Scientist: The target is Lymphocyte antigen 6D-like, from Cyprininae: MDLQISLFLLFVLFTAGHSFSCYECVSMTGSCSDQKVKTCPSGFSKCTSLTTVTQVGGINQKIKDCTPDCVNGSMNLGIVGTTSVCCNTDLCNVKDAPGIV

The starting design is a 73-residue minibinder: PEEEIKALREELEMARTLNTIIKIAHGILVIENEHNPGALANERAIAGQTIRLQYRNIKRLEKELEEAEAAAQ

In silico complex, binder last:
Amino acid sequence: MDLQISLFLLFVLFTAGHSFSCYECVSMTGSCSDQKVKTCPSGFSKCTSLTTVTQVGGINQKIKDCTPDCVNGSMNLGIVGTTSVCCNTDLCNVKDAPGIV
Amino acid sequence: PEEEIKALREELEMARTLNTIIKIAHGILVIENEHNPGALANERAIAGQTIRLQYRNIKRLEKELEEAEAAAQ
Repeated sequence: MDLQISLFLLFVLFTAGHSFSCYECVSMTGSCSDQKVKTCPSGFSKCTSLTTVTQVGGINQKIKDCTPDCVNGSMNLGIVGTTSVCCNTDLCNVKDAPGIV
Repeated sequence: PEEEIKALREELEMARTLNTIIKIAHGILVIENEHNPGALANERAIAGQTIRLQYRNIKRLEKELEEAEAAAQ
């Protein structure tokens, strides 16, 4: 009984170490075709996908990463707009956030 | 190796420029929220989130550039 309990606790400790993963990408040209898998640090329980577009300079930035907090929605102040998409399952940020101006 | 260094410097400069633009936008949203509380709270939070993510990206790029420059010596 004590041995069986000890083995169960060791198994739980190994499985409780399951990591949370997100796609990671930073692109200034609007393509995340080379996005990579990142194991999230402790406390980073969400994935994000952001697209930021400027009207001047032609910037179309994509960011995907692990994040401890995330807000869904968009911000548009004319010369710059950002769309933020949040999710909380493994590798859920596969799609790019849509661009806005 | 010099091609990599040049690419990292360009990416870092672009990231810093974009983050400056977003910081200005965030400041505008903070001021607007003082005059009209709650109206743009989500937009302000998104701008703040973007600034934090870009800061981590800038720090990653700075580290990669430092390492690339050291390896080239």

How does it sit?

Colleague: Two helices lie across the target's strands and loops. On helix 1, Leu18 nestles among target Met28, Thr52, Ile59 and Gln61. On helix 2, Ile46 covers a patch including target Gly73, Ser74 and Met75, Gln54 hydrogen-bonds to target Gln61, and Arg56 forms a salt bridge with target Asp65. Every structure and binding outcome here comes from prediction, not measurement.

Scientist: If we make Gln54→Phe in the binder, do we lose affinity?

Colleague: Yes, predicted affinity falls. The ring reaches target Met28, Gln61 and Ile63 but cannot hydrogen-bond to Gln61. The added contact apparently doesn't repay the loss of a polar partner.

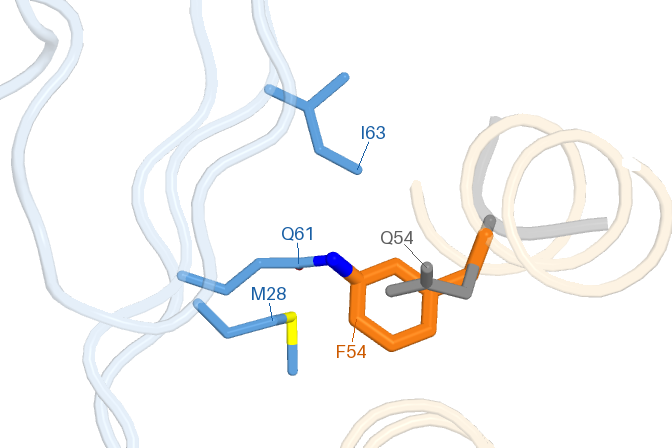
Gln54→Phe beside Met28, Gln61 and Ile63, with the old side chain gray, the new one orange and target residues blue. Dashes in these pictures mark polar contacts in a single prediction; a bond that most other predictions lack is treated as absent in the text.

Scientist: Is the Ile46→Tyr variant worse at binding than the parent sequence?

Colleague: Yes, it is predicted to be far worse. Tyrosine keeps target Gly73, Ser74 and Met75 but loses Val71, Thr82 and Ser84, and nearby binder Asn42 and Ala45 lose contacts too. The ring is probably too bulky here.

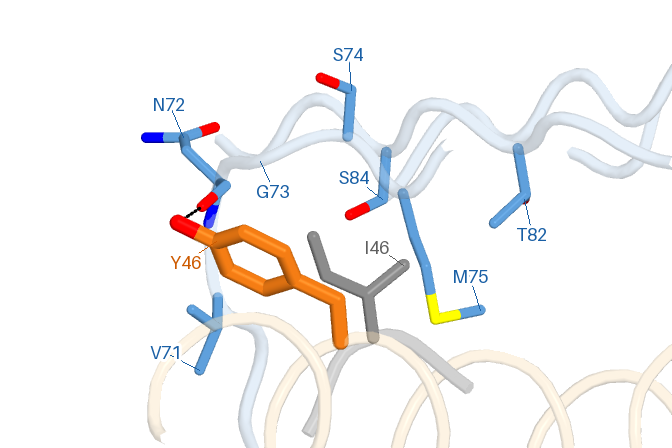
Ile46→Tyr with target Val71, Gly73, Ser74, Met75, Thr82 and Ser84.

Scientist: How would binding shift with Glu11→Gln, Leu18→Lys and Asn57→Asp?

Colleague: It would likely weaken. On helix 1, Gln11 loses a faint touch on target Val26 and Met28, while Lys18 gives up Thr52 and hydrogen-bonds to the backbone of Met28 and Asn60. On helix 2, Asp57 still meets target Val26. Putting charges against greasy side chains may be costly, but no change is isolated.

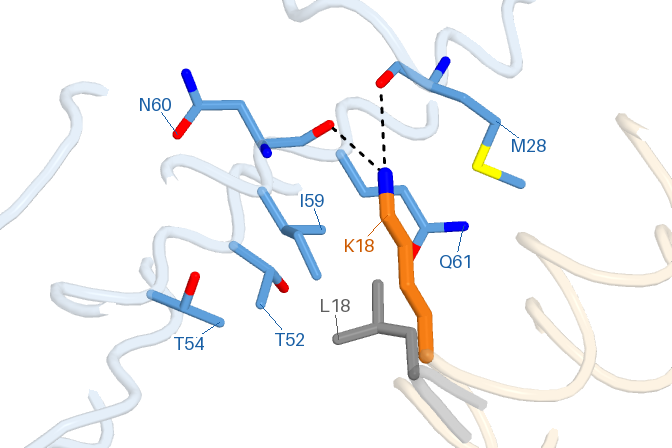
Leu18→Lys with target Met28, Thr52, Ile59, Asn60 and Gln61.

Scientist: Do Leu18→Met, Glu43→Lys and Arg56→Ser cost us affinity?

Colleague: Yes, modelled affinity drops. Met18 trades target Met28 for Thr54, and Lys43, on helix 2, stays against target Met75. Ser56 loses the salt bridge to target Asp65 and a hydrogen bond to the Cys66 backbone, a plausible but unproven cause.

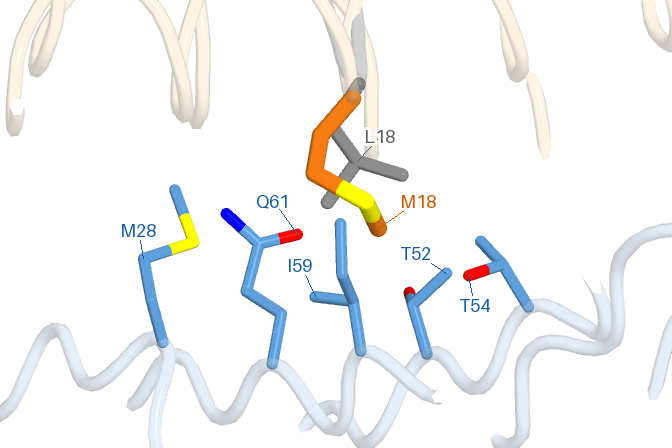
Leu18→Met with target Met28, Thr52, Thr54, Ile59 and Gln61.

Scientist: Is a variant with Met14→Leu, Ala47→Met and Arg52→Lys a worse binder?

Colleague: Yes, it is predicted to be worse. Met14, on helix 1, rested on target Met28, which the shorter leucine only grazes. On helix 2, Met47 gains a firmer hold on target Met75, but binder Ile46 loses Met75 and Ser84, perhaps through crowding. Position 52 makes no lasting contact either way.

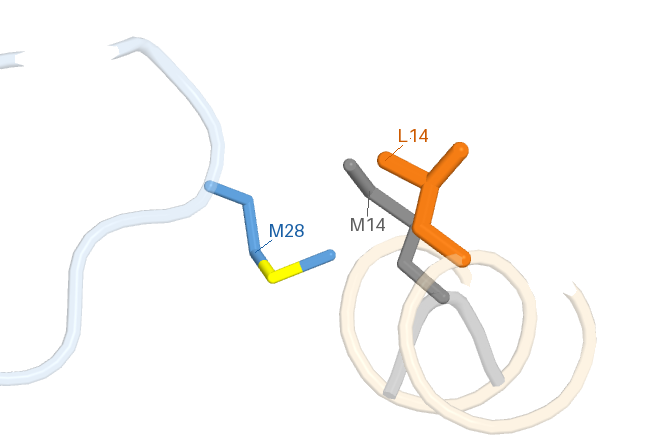
Met14→Leu beside target Met28.

Scientist: How would binding respond to Leu53→Met?

Colleague: It would probably not shift. This helix 2 side chain keeps target Thr48 and Leu50 and adds Asp65, while binder Thr50 slips off target Leu50. One hydrophobic residue seems to stand in for another, and the parent sequence stays.

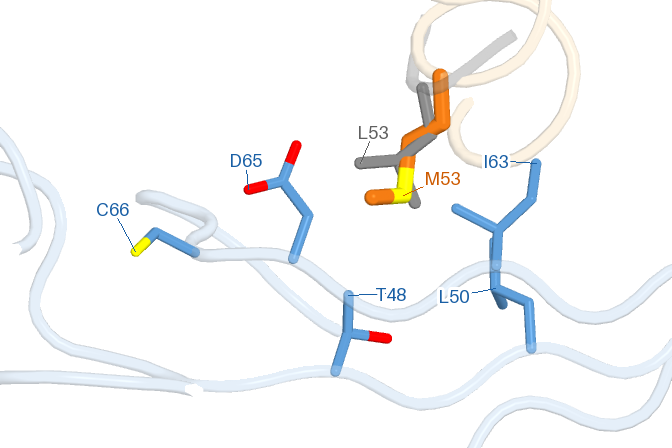
Leu53→Met with target Thr48, Leu50 and Asp65.

Scientist: If we make Glu43→Asn, do we lose affinity?

Colleague: No, predicted affinity is kept. Both side chains lie against target Met75, and contacts elsewhere come and go, so the negative charge looks dispensable. With no gain, the change isn't adopted.

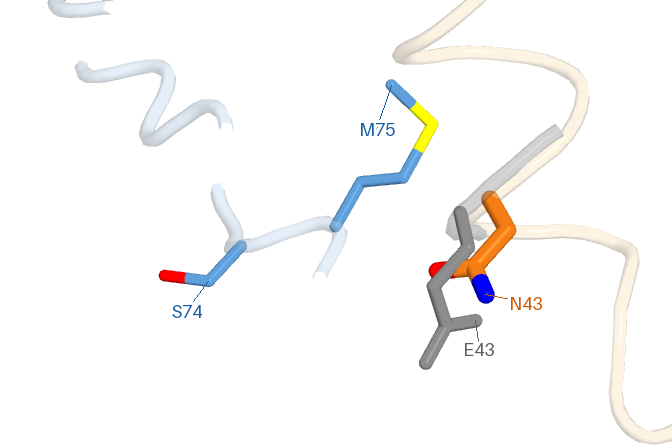
Glu43→Asn beside target Ser74 and Met75.

Scientist: Is the Ile46→Ala variant worse than the parent sequence?

Colleague: No, it is computed to be equivalent, and Ile46 stays. Alanine retains only target Gly73 and Ser74, but binder Asn42 now meets Gly73 and hydrogen-bonds to the Ser74 backbone, which may compensate. Set beside tyrosine, this suggests the site tolerates shrinking better than bulk.

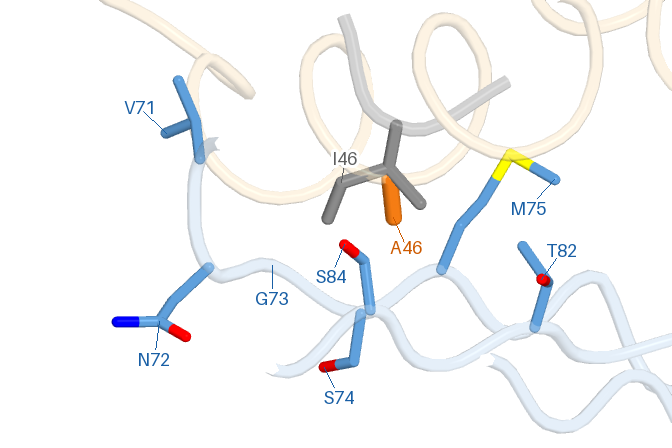
Ile46→Ala with target Val71, Gly73, Ser74, Met75, Thr82 and Ser84.

Scientist: How would binding shift if the binder took on Leu18→Arg?

Colleague: It would likely weaken. Like lysine, arginine hydrogen-bonds to the target's Met28 backbone and loses Thr52. Compact, uncharged leucine probably fits better between target Met28 and Ile59.

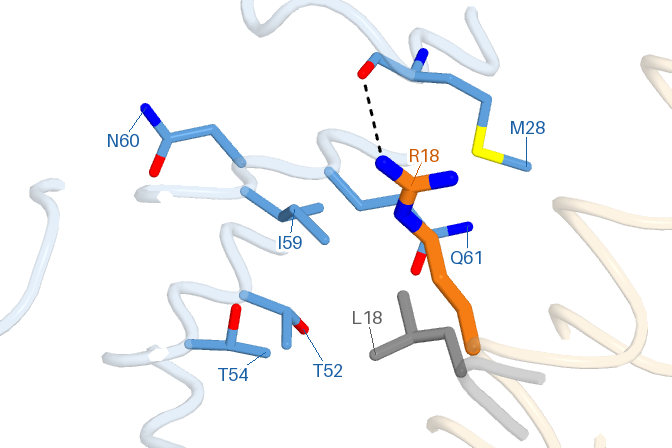
Leu18→Arg with target Met28, Thr52, Ile59 and Gln61.

Scientist: Do we lose affinity with Gln54→Thr?

Colleague: No, we are predicted to gain it, and this becomes the parent sequence. Threonine keeps the hydrogen bond to target Gln61. Binder Met14, Ala15 and Thr17 pick up target Thr29, Met28 and Ile59 respectively, though some contacts elsewhere lapse. A shorter polar side chain may let helix 1 settle closer.

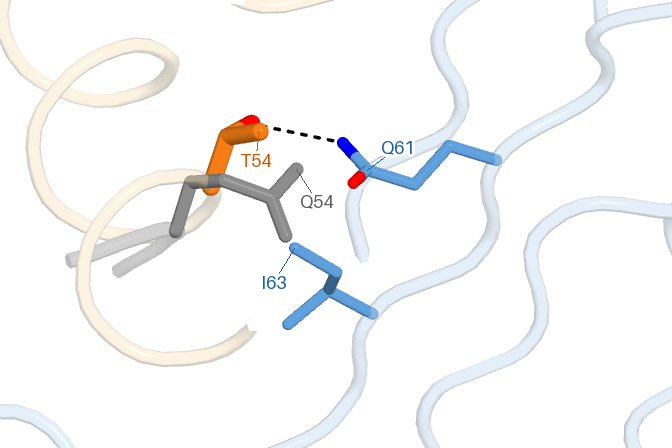
Gln54→Thr beside target Gln61 and Ile63.

Scientist: Is a variant with Glu11→Arg, Leu29→Ile and Glu43→Met worse than that parent sequence?

Colleague: Yes, it is worse in the prediction. Met43 adds target Leu77 to its Met75 contact, but Arg11 only brushes target Met28, and Ile29, on helix 1, draws back from Met75 and Leu77. Binder Leu18 also loses Met28. A looser helix 1 may be responsible.

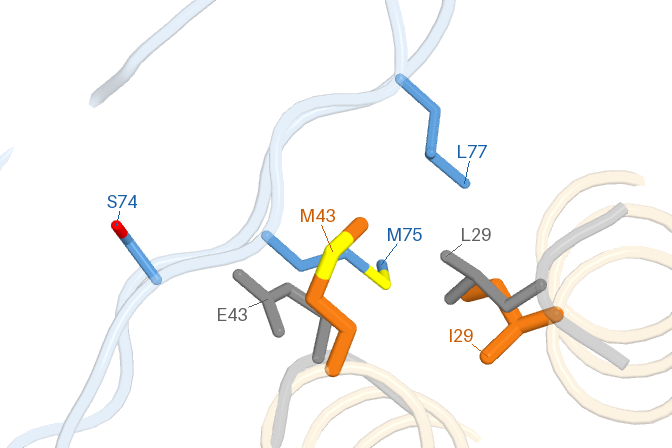
Glu43→Met and Leu29→Ile with target Ser74, Met75 and Leu77.

Scientist: What would Asn57→Trp do to binding?

Colleague: It would likely weaken it. Tryptophan keeps target Val26 and adds Ile63. Binder Arg60 gains a salt bridge to target Glu24 but also nears the positive Lys38, and binder Met14 loses target Thr29. The large ring may disturb its surroundings.

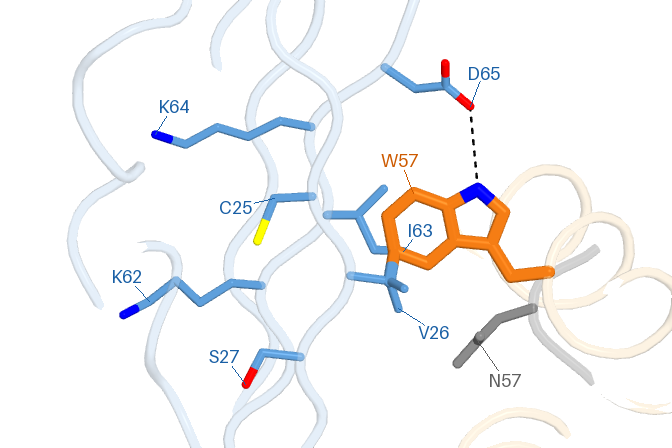
Asn57→Trp with target Val26, Ile63 and Asp65.

Scientist: If we make Asn57→His, do we lose affinity?

Colleague: No, predicted affinity rises, and His57 joins the parent sequence. It meets target Val26 as asparagine did, while binder Gln49 switches its hydrogen bond from target Ser84 to Thr67. A modest polar ring may fit well, but the contacts don't clearly explain the gain.

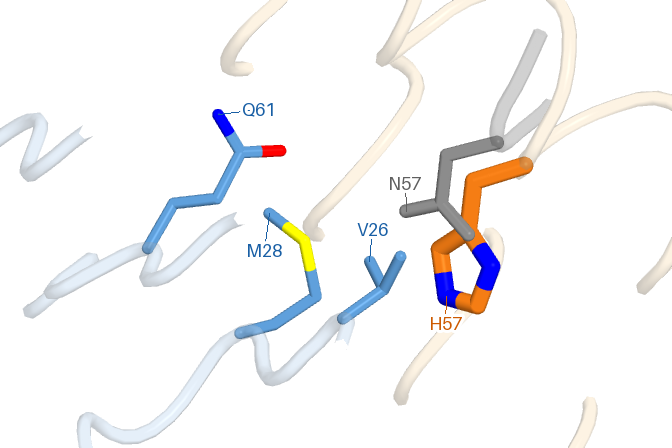
Asn57→His with target Val26, Met28 and Gln61.

Scientist: Is a variant with Glu43→Asp, Gly48→Ala and Tyr55→Phe a worse binder?

Colleague: Yes, it is expected to be worse. Asp43 still meets target Met75, and the other two helix 2 positions have no lasting target contact before or after. Binder Gln49 loses its bond to target Thr67, so the effect may be indirect.

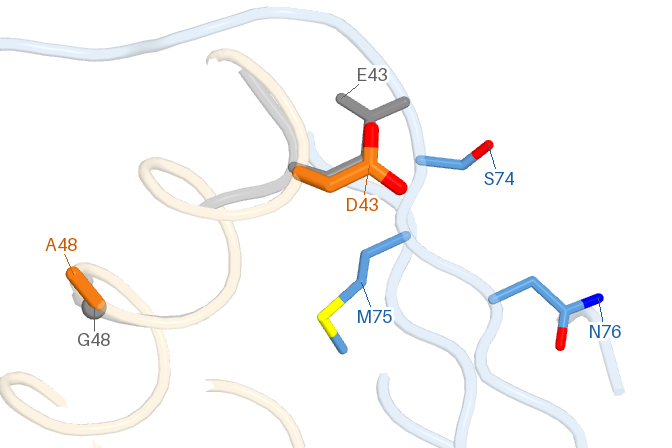
Glu43→Asp and Gly48→Ala with target Ser74, Met75 and Asn76.

Scientist: How would binding shift with Arg60→Met?

Colleague: It would likely weaken. Arg60, on helix 2, skims target Glu24 and Val26, whereas methionine engages neither, and binder Gln49 again loses target Thr67. A positive charge near Glu24 may help even without close contact.

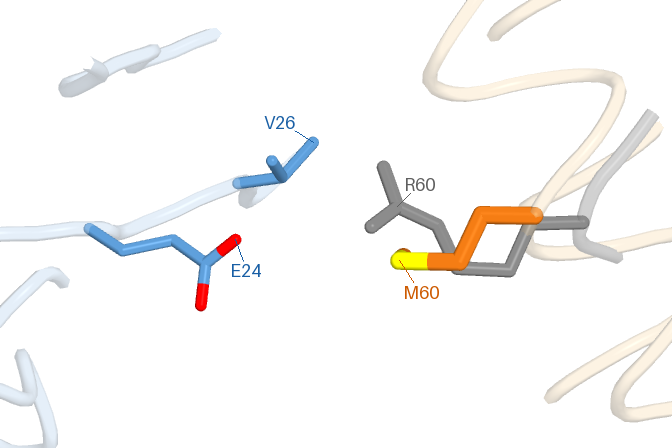
Arg60→Met beside target Glu24 and Val26.

Scientist: If we make Ile22→Asp, Ala47→Asn and Leu53→Phe, do we lose affinity?

Colleague: No, we gain it in the prediction, and all three are carried forward. Leu53 had come to rest on target Ile63, and phenylalanine spans Thr48, Leu50, Ile63 and Asp65. Asn47 stays against target Met75, and Asp22, on helix 1, only grazes target Val80, much as isoleucine did. The ring's broader coverage is a tempting explanation, but the trial can't assign credit.

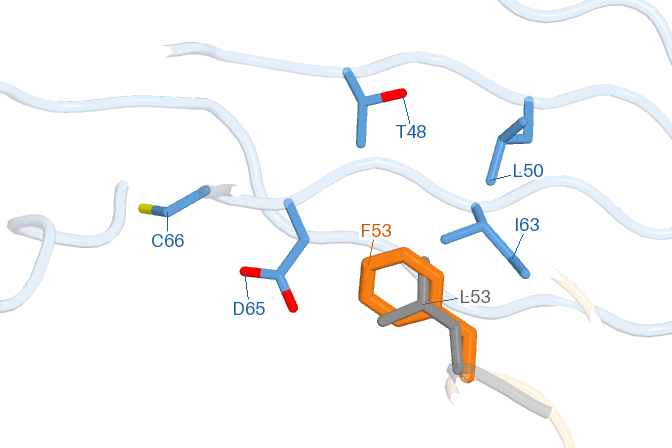
Leu53→Phe with target Thr48, Leu50, Ile63 and Asp65.

Scientist: Which design is best overall?

Colleague: That one, with Ile22→Asp, Ala47→Asn, Leu53→Phe, Gln54→Thr and Asn57→His. It is predicted to bind far better than the start, and its interface is modelled with confidence. Its sequence is: PEEEIKALREELEMARTLNTIDKIAHGILVIENEHNPGALANERAINGQTIRFTYRHIKRLEKELEEAEAAAQ

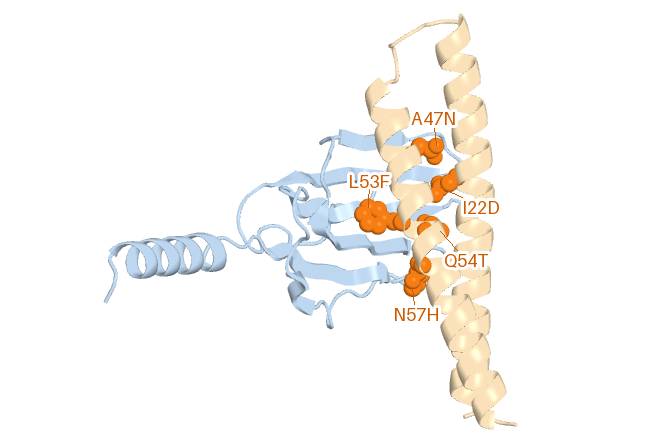
The final complex, with the target pale blue, the binder pale orange and side chains that differ from the start as orange spheres.

Scientist: So what does this target want from a binder?

Colleague: The predictions favor a hydrophobic face on helix 1: Met14 and Leu18 against target Met28 and Ile59, Ile21 by target Val80, and Leu29 on target Leu77. On helix 2, they favor a small or medium aliphatic residue at 46, a hydrophobic one such as phenylalanine at 53, a short hydrogen-bonding one at 54 for target Gln61, and histidine at 57 over target Val26. The best design also keeps Gln49 bonded to target Thr67, Arg56 paired with target Asp65, and Arg60.

They disfavor tyrosine at 46, phenylalanine at 54, tryptophan at 57, a long positive side chain at 18, and methionine in place of Arg60. Extra contact alone isn't enough: size and polarity have to suit each site.